The target is the ribosomal protein/NADH dehydrogenase domain-containing protein from Umbelopsis.

Target sequence: MSTQKILSRLQSGLGAAKLSPNITKISVSLATKGKNECAGARHFIKEDLPGVQYNNPAVEYEIIKSPEAAVKPVLTVSFADQSTKTIDLARQQSSSICKQLLEIAA

Starting nanobody, numbered sequentially rather than by an antibody scheme: QVQLQESGGGLVQAGGSLRLSCAASGNLSGVSILGWYRQAPGKEREFVAGIYSGVTVYADSVKGRFTISRDNAKNTVYLQMNSLKPEDTAVYYCAAHNIELFRTYWGQGTQVTVSS

Backbone model:
Amino acid sequence: MSTQKILSRLQSGLGAAKLSPNITKISVSLATKGKNECAGARHFIKEDLPGVQYNNPAVEYEIIKSPEAAVKPVLTVSFADQSTKTIDLARQQSSSICKQLLEIAA
Amino acid sequence: QVQLQESGGGLVQAGGSLRLSCAASGNLSGVSILGWYRQAPGKEREFVAGIYSGVTVYADSVKGRFTISRDNAKNTVYLQMNSLKPEDTAVYYCAAHNIELFRTYWGQGTQVTVSS
């Protein structure tokens, strides 16, 4: 992937949005190796989440990879009041995952 | 694990220039983007400029006036700020991004004050 393509995606991709200041942490858990249930989550982490992090660097990010286990993928968003919301990522496309993150983070 | 030290801030009259420096040290493996952010009183921290493998990007508000550059041998990034306006008054923060680890490291900030 070219350097110009990486910077363009970080600046203008699906994740290039400012999240609510109430959000303190974004955590994604998934299996290390490819199962169909986690494919969208892996794509989201690779293609969309870097743009979110780049544009919201005060938020803490955590990726939890389980080796060889059949772990269902989950996105967890933490808020300043210490509440959380979770999104089941199984069998979702990465664009749908990113949209849902932006909706709950608005 | 990554330390950033900014310098070069100060007081300058509108239309003037300043050059900020940020020296990066520690474990820089995986750090791919260096950049500058700024935060004015009562406002959120905002992006100013970034550099990745020689490719630069700027916020619209500073295009044509600010230039980011990097000295890879010294692990130092610079922000040349020309044609400064009172609206540029802020604390300027150096940032180092590790895209693979989803980490941003911050310096302590350096104050830039532009008087009319």

Every structure and binding outcome here is computed, and none is measured.

The mutation p.Val57Asp, in the binder's CDR2, is expected to enhance affinity. Valine only rests against target Gln11. Aspartate keeps that contact and adds hydrogen bonds to target Gln11 and Tyr54, so the gain plausibly comes from giving these polar side chains a partner. In CDR3, the Arg103 backbone gains a hydrogen bond to target Gln53, while Ile99 loosens against target Pro50. This mutant becomes the parent, the best design so far, on which further mutations are made.

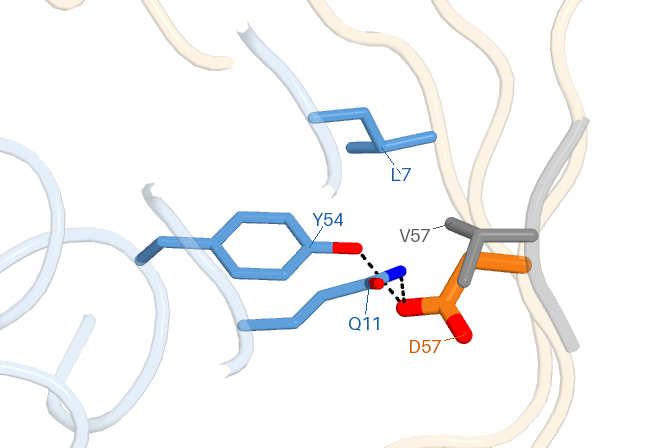
The p.Val57Asp site with target Leu7, Gln11 and Tyr54, showing the old side chain in gray, the new one in orange and target residues in blue. Here and below, any dashes link polar atoms that lie close in one sampled model; some don't hold up in repeat predictions, and the text doesn't count them.

In CDR1, p.Ile33Met is expected to reduce affinity sharply. The parent's isoleucine lies against target Tyr54, but the mutant cannot be placed reliably on the target, so there are no new contacts to compare. Perhaps a compact, branched side chain fits here better than a long, flexible one. Isoleucine stays.

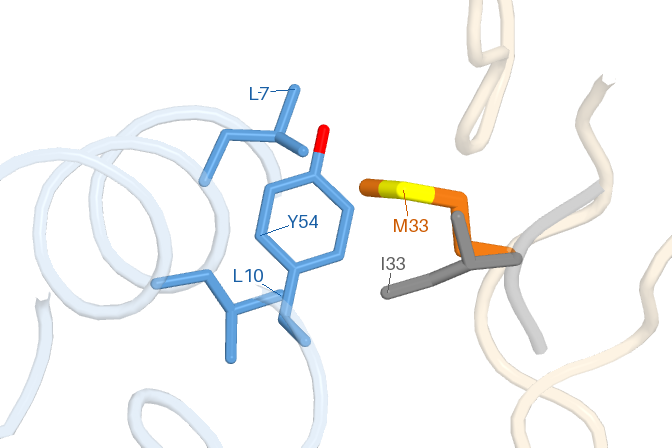
The p.Ile33Met site with target Leu7, Leu10 and Tyr54.

The double mutant p.Ile33Val + p.Asn98Asp is expected to leave affinity about the same. Binder Val33, branched like isoleucine, keeps target Tyr54 and also touches Leu7. In CDR3, Asn98 only grazes target Gln53, whereas Asp98 hydrogen-bonds to it through its own backbone, and binder Ile99 returns to target Pro50. Added contacts do not always bring a predicted benefit, and the parent is retained.

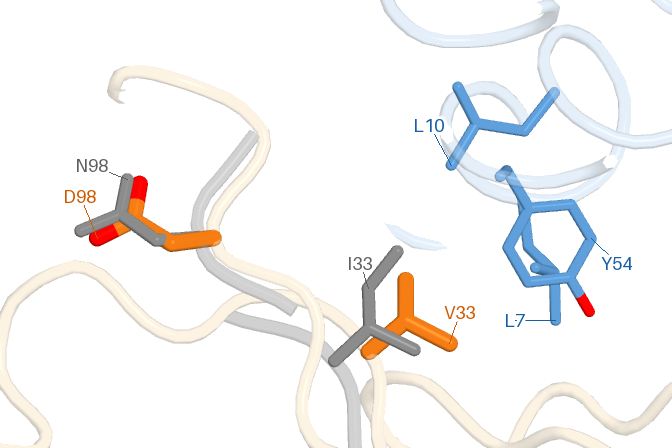
A view of p.Ile33Val + p.Asn98Asp with target Leu7, Leu10 and Tyr54.

Together, p.Ser53Asp + p.Ile99Phe are expected to enhance affinity. In CDR2, Asp53 keeps serine's contact with target Thr3 and adds a hydrogen bond to it. In CDR3, Ile99 hardly reaches target Pro50 and Gln53, while phenylalanine packs against both, as well as Leu10 and Tyr54. A broad aromatic ring seems well suited to this largely nonpolar patch, though neither mutation is tested alone and the credit cannot be divided. Both pass into the new parent.

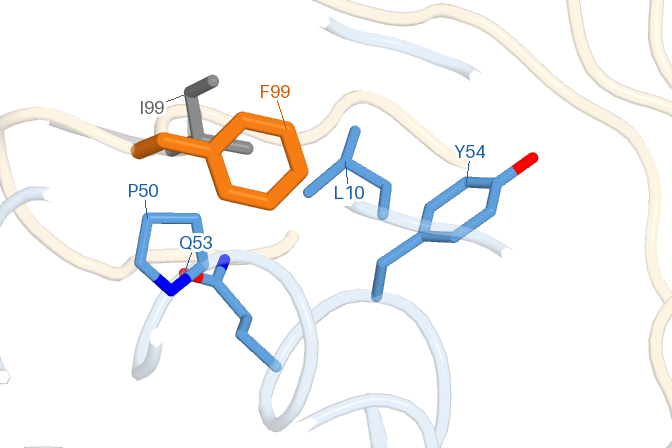
The p.Ile99Phe site with target Leu10, Pro50, Gln53 and Tyr54.

Further along CDR3, p.Arg103Gly is expected to reduce affinity greatly. Arginine and glycine make the same backbone hydrogen bond to target Gln53, so the contacts do not explain the loss. Glycine may make the loop too flexible, or arginine's charge may contribute at a distance. The parent keeps Arg103.

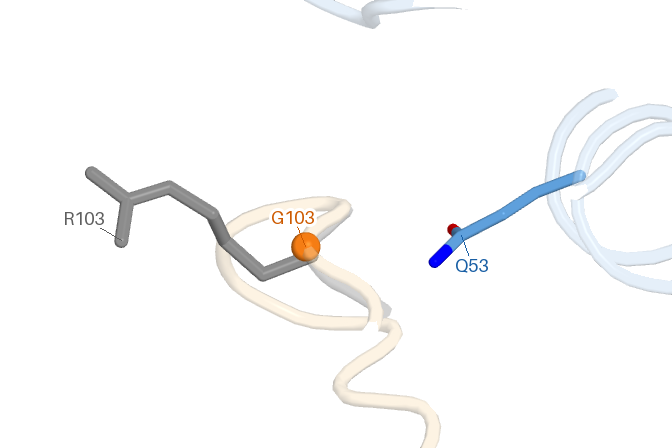
The p.Arg103Gly site with target Gln53.

At the same position, p.Arg103Leu is expected to reduce affinity. The backbone bond to target Gln53 again survives, although binder Thr104 loses its packing against target Pro57. Leucine costs less than glycine, which suggests that having a side chain helps and that arginine's length or charge offers something more. This mutant is set aside.

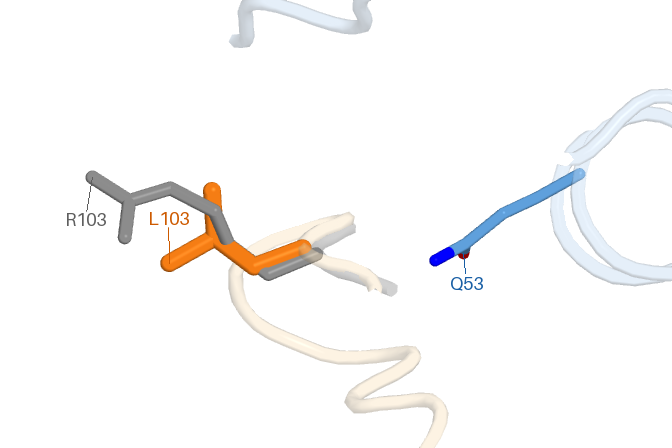
The p.Arg103Leu site with target Gln53.

The CDR3 mutation p.Asn98Glu is expected to reduce affinity. In the current parent, Asn98 already has a backbone hydrogen bond to target Gln53, and glutamate preserves it. Elsewhere, binder Phe99 loses target Tyr54 and binder Val55 gains target Gln4. Since aspartate is tolerated here alongside p.Ile33Val, glutamate's extra length is a likelier cause than its charge. The parent is unchanged.

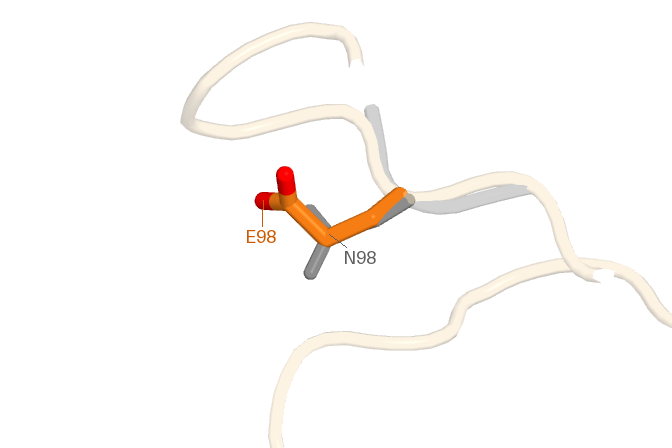
The p.Asn98Glu site, with no target residue near enough to draw.

Combining p.Tyr52Leu + p.Phe102Ser + p.Arg103Trp is expected to reduce affinity severely. Binder Phe102 covers a mostly hydrophobic target surface formed by Ile45, Leu49, Pro50, Gln53, Tyr61 and Ile63. Small, polar serine packs only against Ile63, though its backbone bonds to Gln53. Binder Trp103 and Asn98 lose their backbone bonds to target Gln53, and binder Ile33 and His97 part from target Leu10 and Tyr54, respectively. In CDR2, Leu52 keeps target Thr3 and Ile6 and adds Leu7. Losing the phenyl ring is a plausible cause, but replacing Arg103 is costly in the single mutants too. None of these mutations is kept.

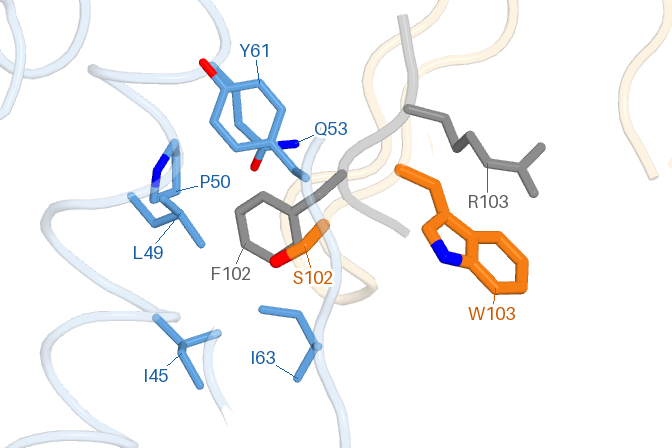
A view of p.Phe102Ser + p.Arg103Trp with target Ile45, Leu49, Pro50, Gln53, Tyr61 and Ile63.

With p.Tyr52Val, predicted affinity is essentially unchanged. Tyrosine lies against Thr3 and Ile6 on the target's N-terminal helix, whereas valine meets Thr3 and Leu7. Binder Val55 also picks up target Gln4. The aromatic ring thus appears dispensable here, but the parent remains as it is.

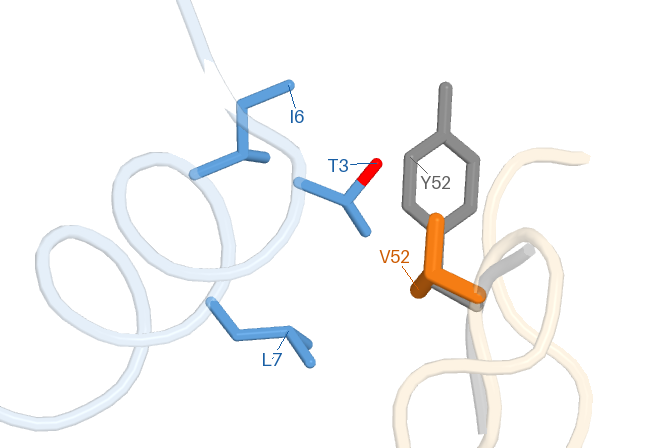
The p.Tyr52Val site with target Thr3, Ile6 and Leu7.

Another mutation at this position, p.Tyr52Ile, is expected to enhance affinity. Like valine, isoleucine keeps target Thr3 and trades Ile6 for Leu7, and now binder Asp57 also leans on target Leu7. Because valine reaches the same residues without a benefit, isoleucine's extra carbon may simply fill the space beside the helix more snugly. This mutant becomes the parent.

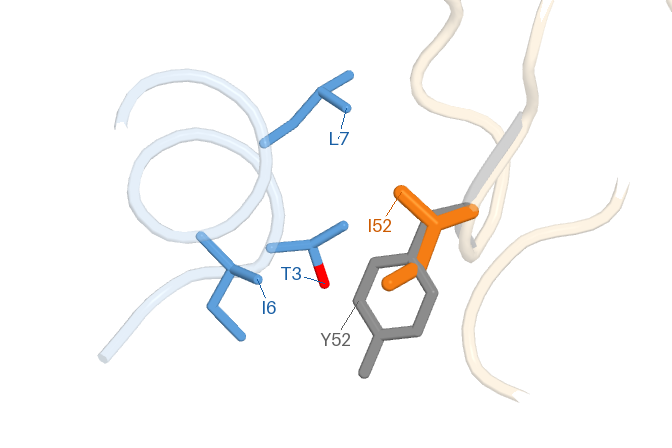
The p.Tyr52Ile site with target Thr3, Ile6 and Leu7.

The CDR3 mutant p.Phe99Glu + p.Phe102His + p.Arg103Leu is expected to reduce affinity greatly. Its modelled complex is too uncertain to read contacts from. In the parent, both phenylalanines cover largely nonpolar surface around target Pro50, where charged glutamate and more polar histidine would probably fit poorly. The leucine substitution is also unfavorable alone, so no single mutation can take the blame. The parent stands.

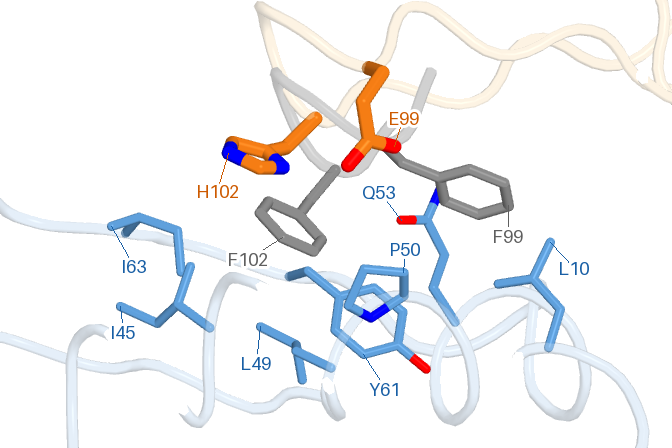
A view of p.Phe99Glu + p.Phe102His, laid onto the parent's pose, with target Leu10, Ile45, Leu49, Pro50, Gln53, Tyr61 and Ile63.

Made on the current parent, p.Ile33Val + p.Asn98Asp is expected to have little effect on affinity. Binder Ile33 now touches target Leu10 and Tyr54, and the shorter valine retains only Tyr54. Binder position 98 keeps its backbone bond to target Gln53, while binder Phe99 slips off target Tyr54. These losses seem to be tolerated, but the mutant does not replace the parent.

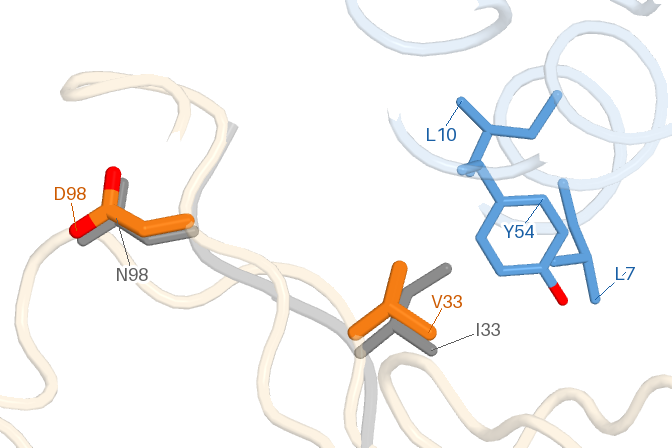
A view of p.Ile33Val + p.Asn98Asp with target Leu7, Leu10 and Tyr54.

The triple mutant p.Ser32Ile + p.Ile33Val + p.Asn98Asp is expected to enhance affinity. Binder Val33 and Asp98 behave as in the preceding mutant, and Phe99 again loses target Tyr54. The only difference in sequence is p.Ser32Ile in CDR1, which therefore appears responsible, at least in this background. The contacts offer little explanation: serine has no consistent partner, isoleucine merely brushes target Ile6, and binder Asp53 stops packing against target Thr3. An effect on loop shape is possible. All three mutations enter the new parent.

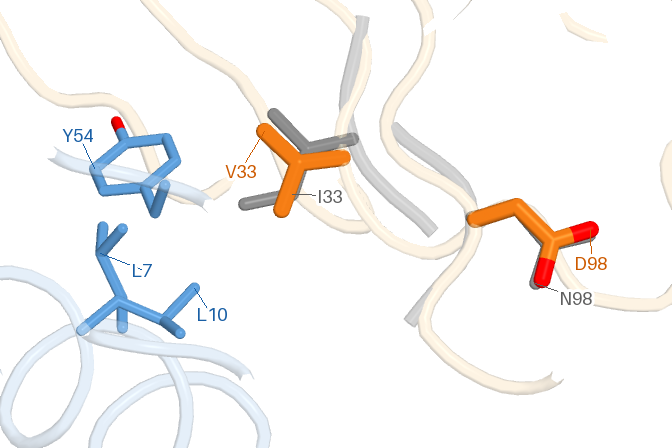
The p.Ile33Val + p.Asn98Asp part of the triple mutant, with target Leu7, Leu10 and Tyr54.

Pairing p.Val55Ala + p.Phe102Leu is expected to reduce affinity. In CDR2, Ala55 keeps target Thr3 and Gln4 but falls short of Leu7. In CDR3, Leu102 keeps all of phenylalanine's partners except target Ile45. Binder Asp53 and Phe99 regain target Thr3 and Tyr54, respectively, apparently without compensating. Both replacements are nonpolar but smaller, suggesting that size matters at one or both sites. Neither is carried forward.

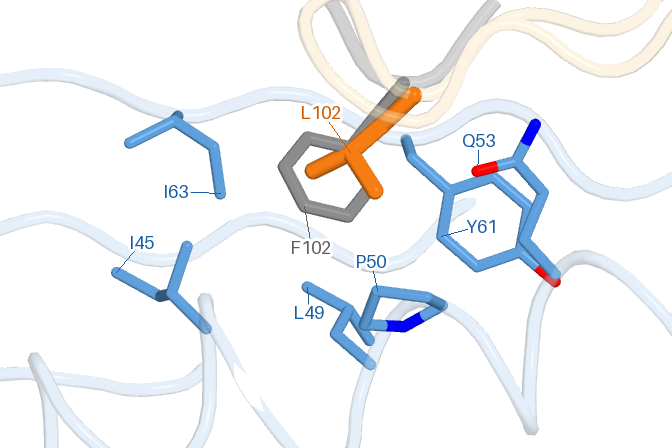
The p.Phe102Leu site with target Ile45, Leu49, Pro50, Gln53, Tyr61 and Ile63.

The combination p.Asp57Met + p.Asp98Gln + p.Thr104Ala is expected to reduce affinity sharply. No dependable binding arrangement emerges, so any explanation rests on the parent. Methionine cannot reproduce the hydrogen bonds from binder Asp57 to target Gln11 and Tyr54, and alanine lacks the hydroxyl with which binder Thr104 can bond to target Gln53. Glutamine also lengthens binder position 98, as glutamate does. Any of these may contribute, and the parent is kept.

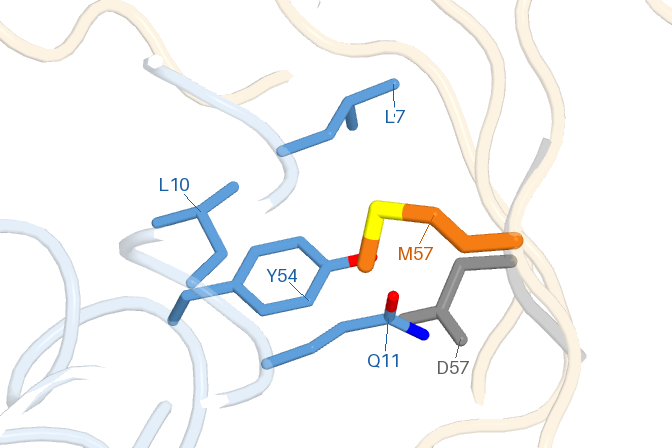
The p.Asp57Met site with target Leu7, Leu10, Gln11 and Tyr54.

For p.Ile32Met + p.Gly50Pro + p.Phe102Trp, affinity is expected to stay about level. Binder Met32 skims target Ile6, just as isoleucine does. In CDR2, Gly50 scarcely meets target Tyr54, while Pro50 settles against target Leu7, which binder Val55 and Asp57 both release. Binder Trp102 holds target Ile45, Leu49, Pro50 and Ile63 but loses Gln53 and Tyr61, and framework Tyr37 leaves target Pro57. A larger ring seems acceptable in this company, although gains and losses could be cancelling. The parent stays.

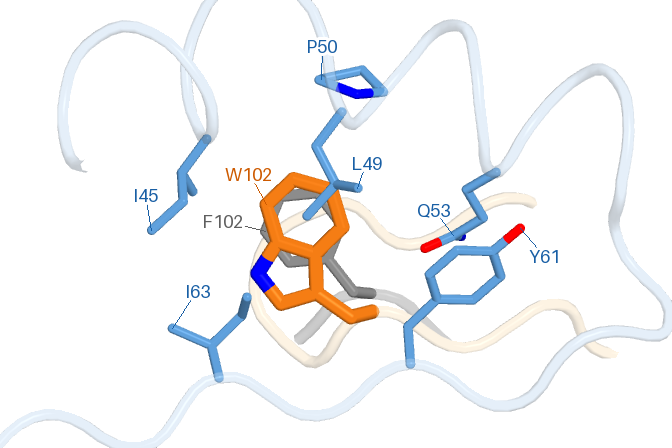
The p.Phe102Trp site with target Ile45, Leu49, Pro50, Gln53, Tyr61 and Ile63.

Within CDR3, p.Phe102Leu + p.Thr104Arg is expected to reduce affinity severely. Where threonine bonds to target Gln53 and touches Pro57, arginine bonds to the target backbone at Gln53, Pro57 and Val59 and packs against Gln53, Pro57 and Tyr61. Binder Leu102 gains a backbone bond to target Gln53 but loses Ile45 and Tyr61. Meanwhile, binder Asp98, Phe99 and Arg103 all lose their hold on target Gln53. The new bonds may come at the price of the loop's existing fit, and the mutant is dropped.

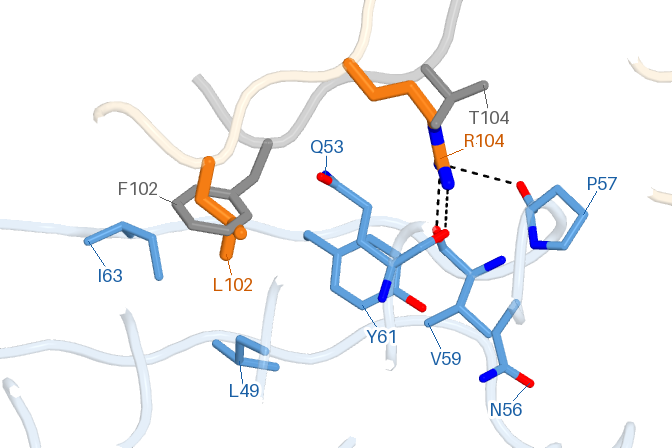
A view of p.Phe102Leu + p.Thr104Arg with target Leu49, Gln53, Asn56, Pro57, Val59, Tyr61 and Ile63.

In CDR2, p.Thr56Lys is expected to make no appreciable difference to affinity. Threonine and lysine each make only glancing contact with target Leu7, so this position probably lies at the rim of the interface, with room for a long, charged side chain. The parent keeps threonine.

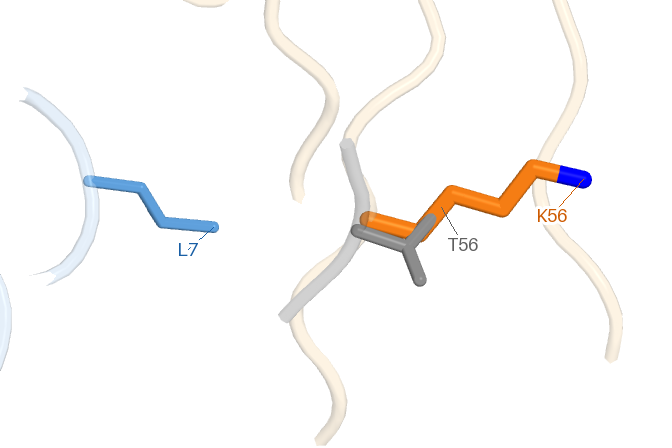
The p.Thr56Lys site with target Leu7.

The best design overall carries p.Ser32Ile + p.Ile33Val + p.Tyr52Ile + p.Ser53Asp + p.Val57Asp + p.Asn98Asp + p.Ile99Phe. Together these mutations are expected to enhance affinity greatly over the starting nanobody, and the interface is predicted with confidence.

Final sequence: QVQLQESGGGLVQAGGSLRLSCAASGNLSGVIVLGWYRQAPGKEREFVAGIIDGVTDYADSVKGRFTISRDNAKNTVYLQMNSLKPEDTAVYYCAAHDFELFRTYWGQGTQVTVSS

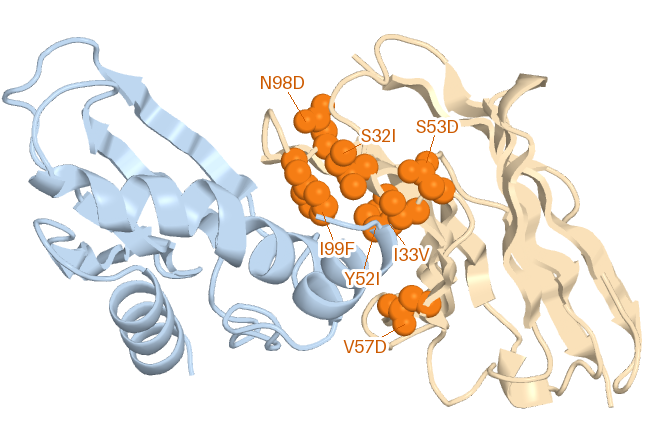
The whole final complex, with the target in pale blue, the binder in pale orange and the side chains that differ from the start as orange spheres.

The predictions favor a binder that meets the target's N-terminal helix with medium-sized, branched hydrophobic residues: binder Ile52 and Val55 both lie against target Thr3 and Leu7. Beside them, a short hydrogen-bond acceptor, binder Asp57, links target Gln11 and Tyr54. Binder Val33, Phe47 and His97 pack around that tyrosine, and framework Tyr37 and Trp106 rest on target Pro57. Isoleucine is favored over serine at binder position 32, for reasons the contacts leave open.

In CDR3, the predictions favor aromatic rings on the nonpolar patches, with Phe99 over target Leu10 and Pro50, and Phe102 spanning target Ile45, Leu49, Pro50, Tyr61 and Ile63. They also favor a loop that holds target Gln53 through binder Thr104 and the backbones of Asp98 and Arg103.

The single changes to avoid in the binder are methionine at 33, glutamate at 98, and glycine or leucine at 103. Combined mutants argue, less directly, against smaller or more polar residues at 99 and 102, against shortening Val55, and against replacing Asp57 or Thr104. New contacts are unlikely to raise predicted affinity if they disturb the fit of CDR3 around target Gln53.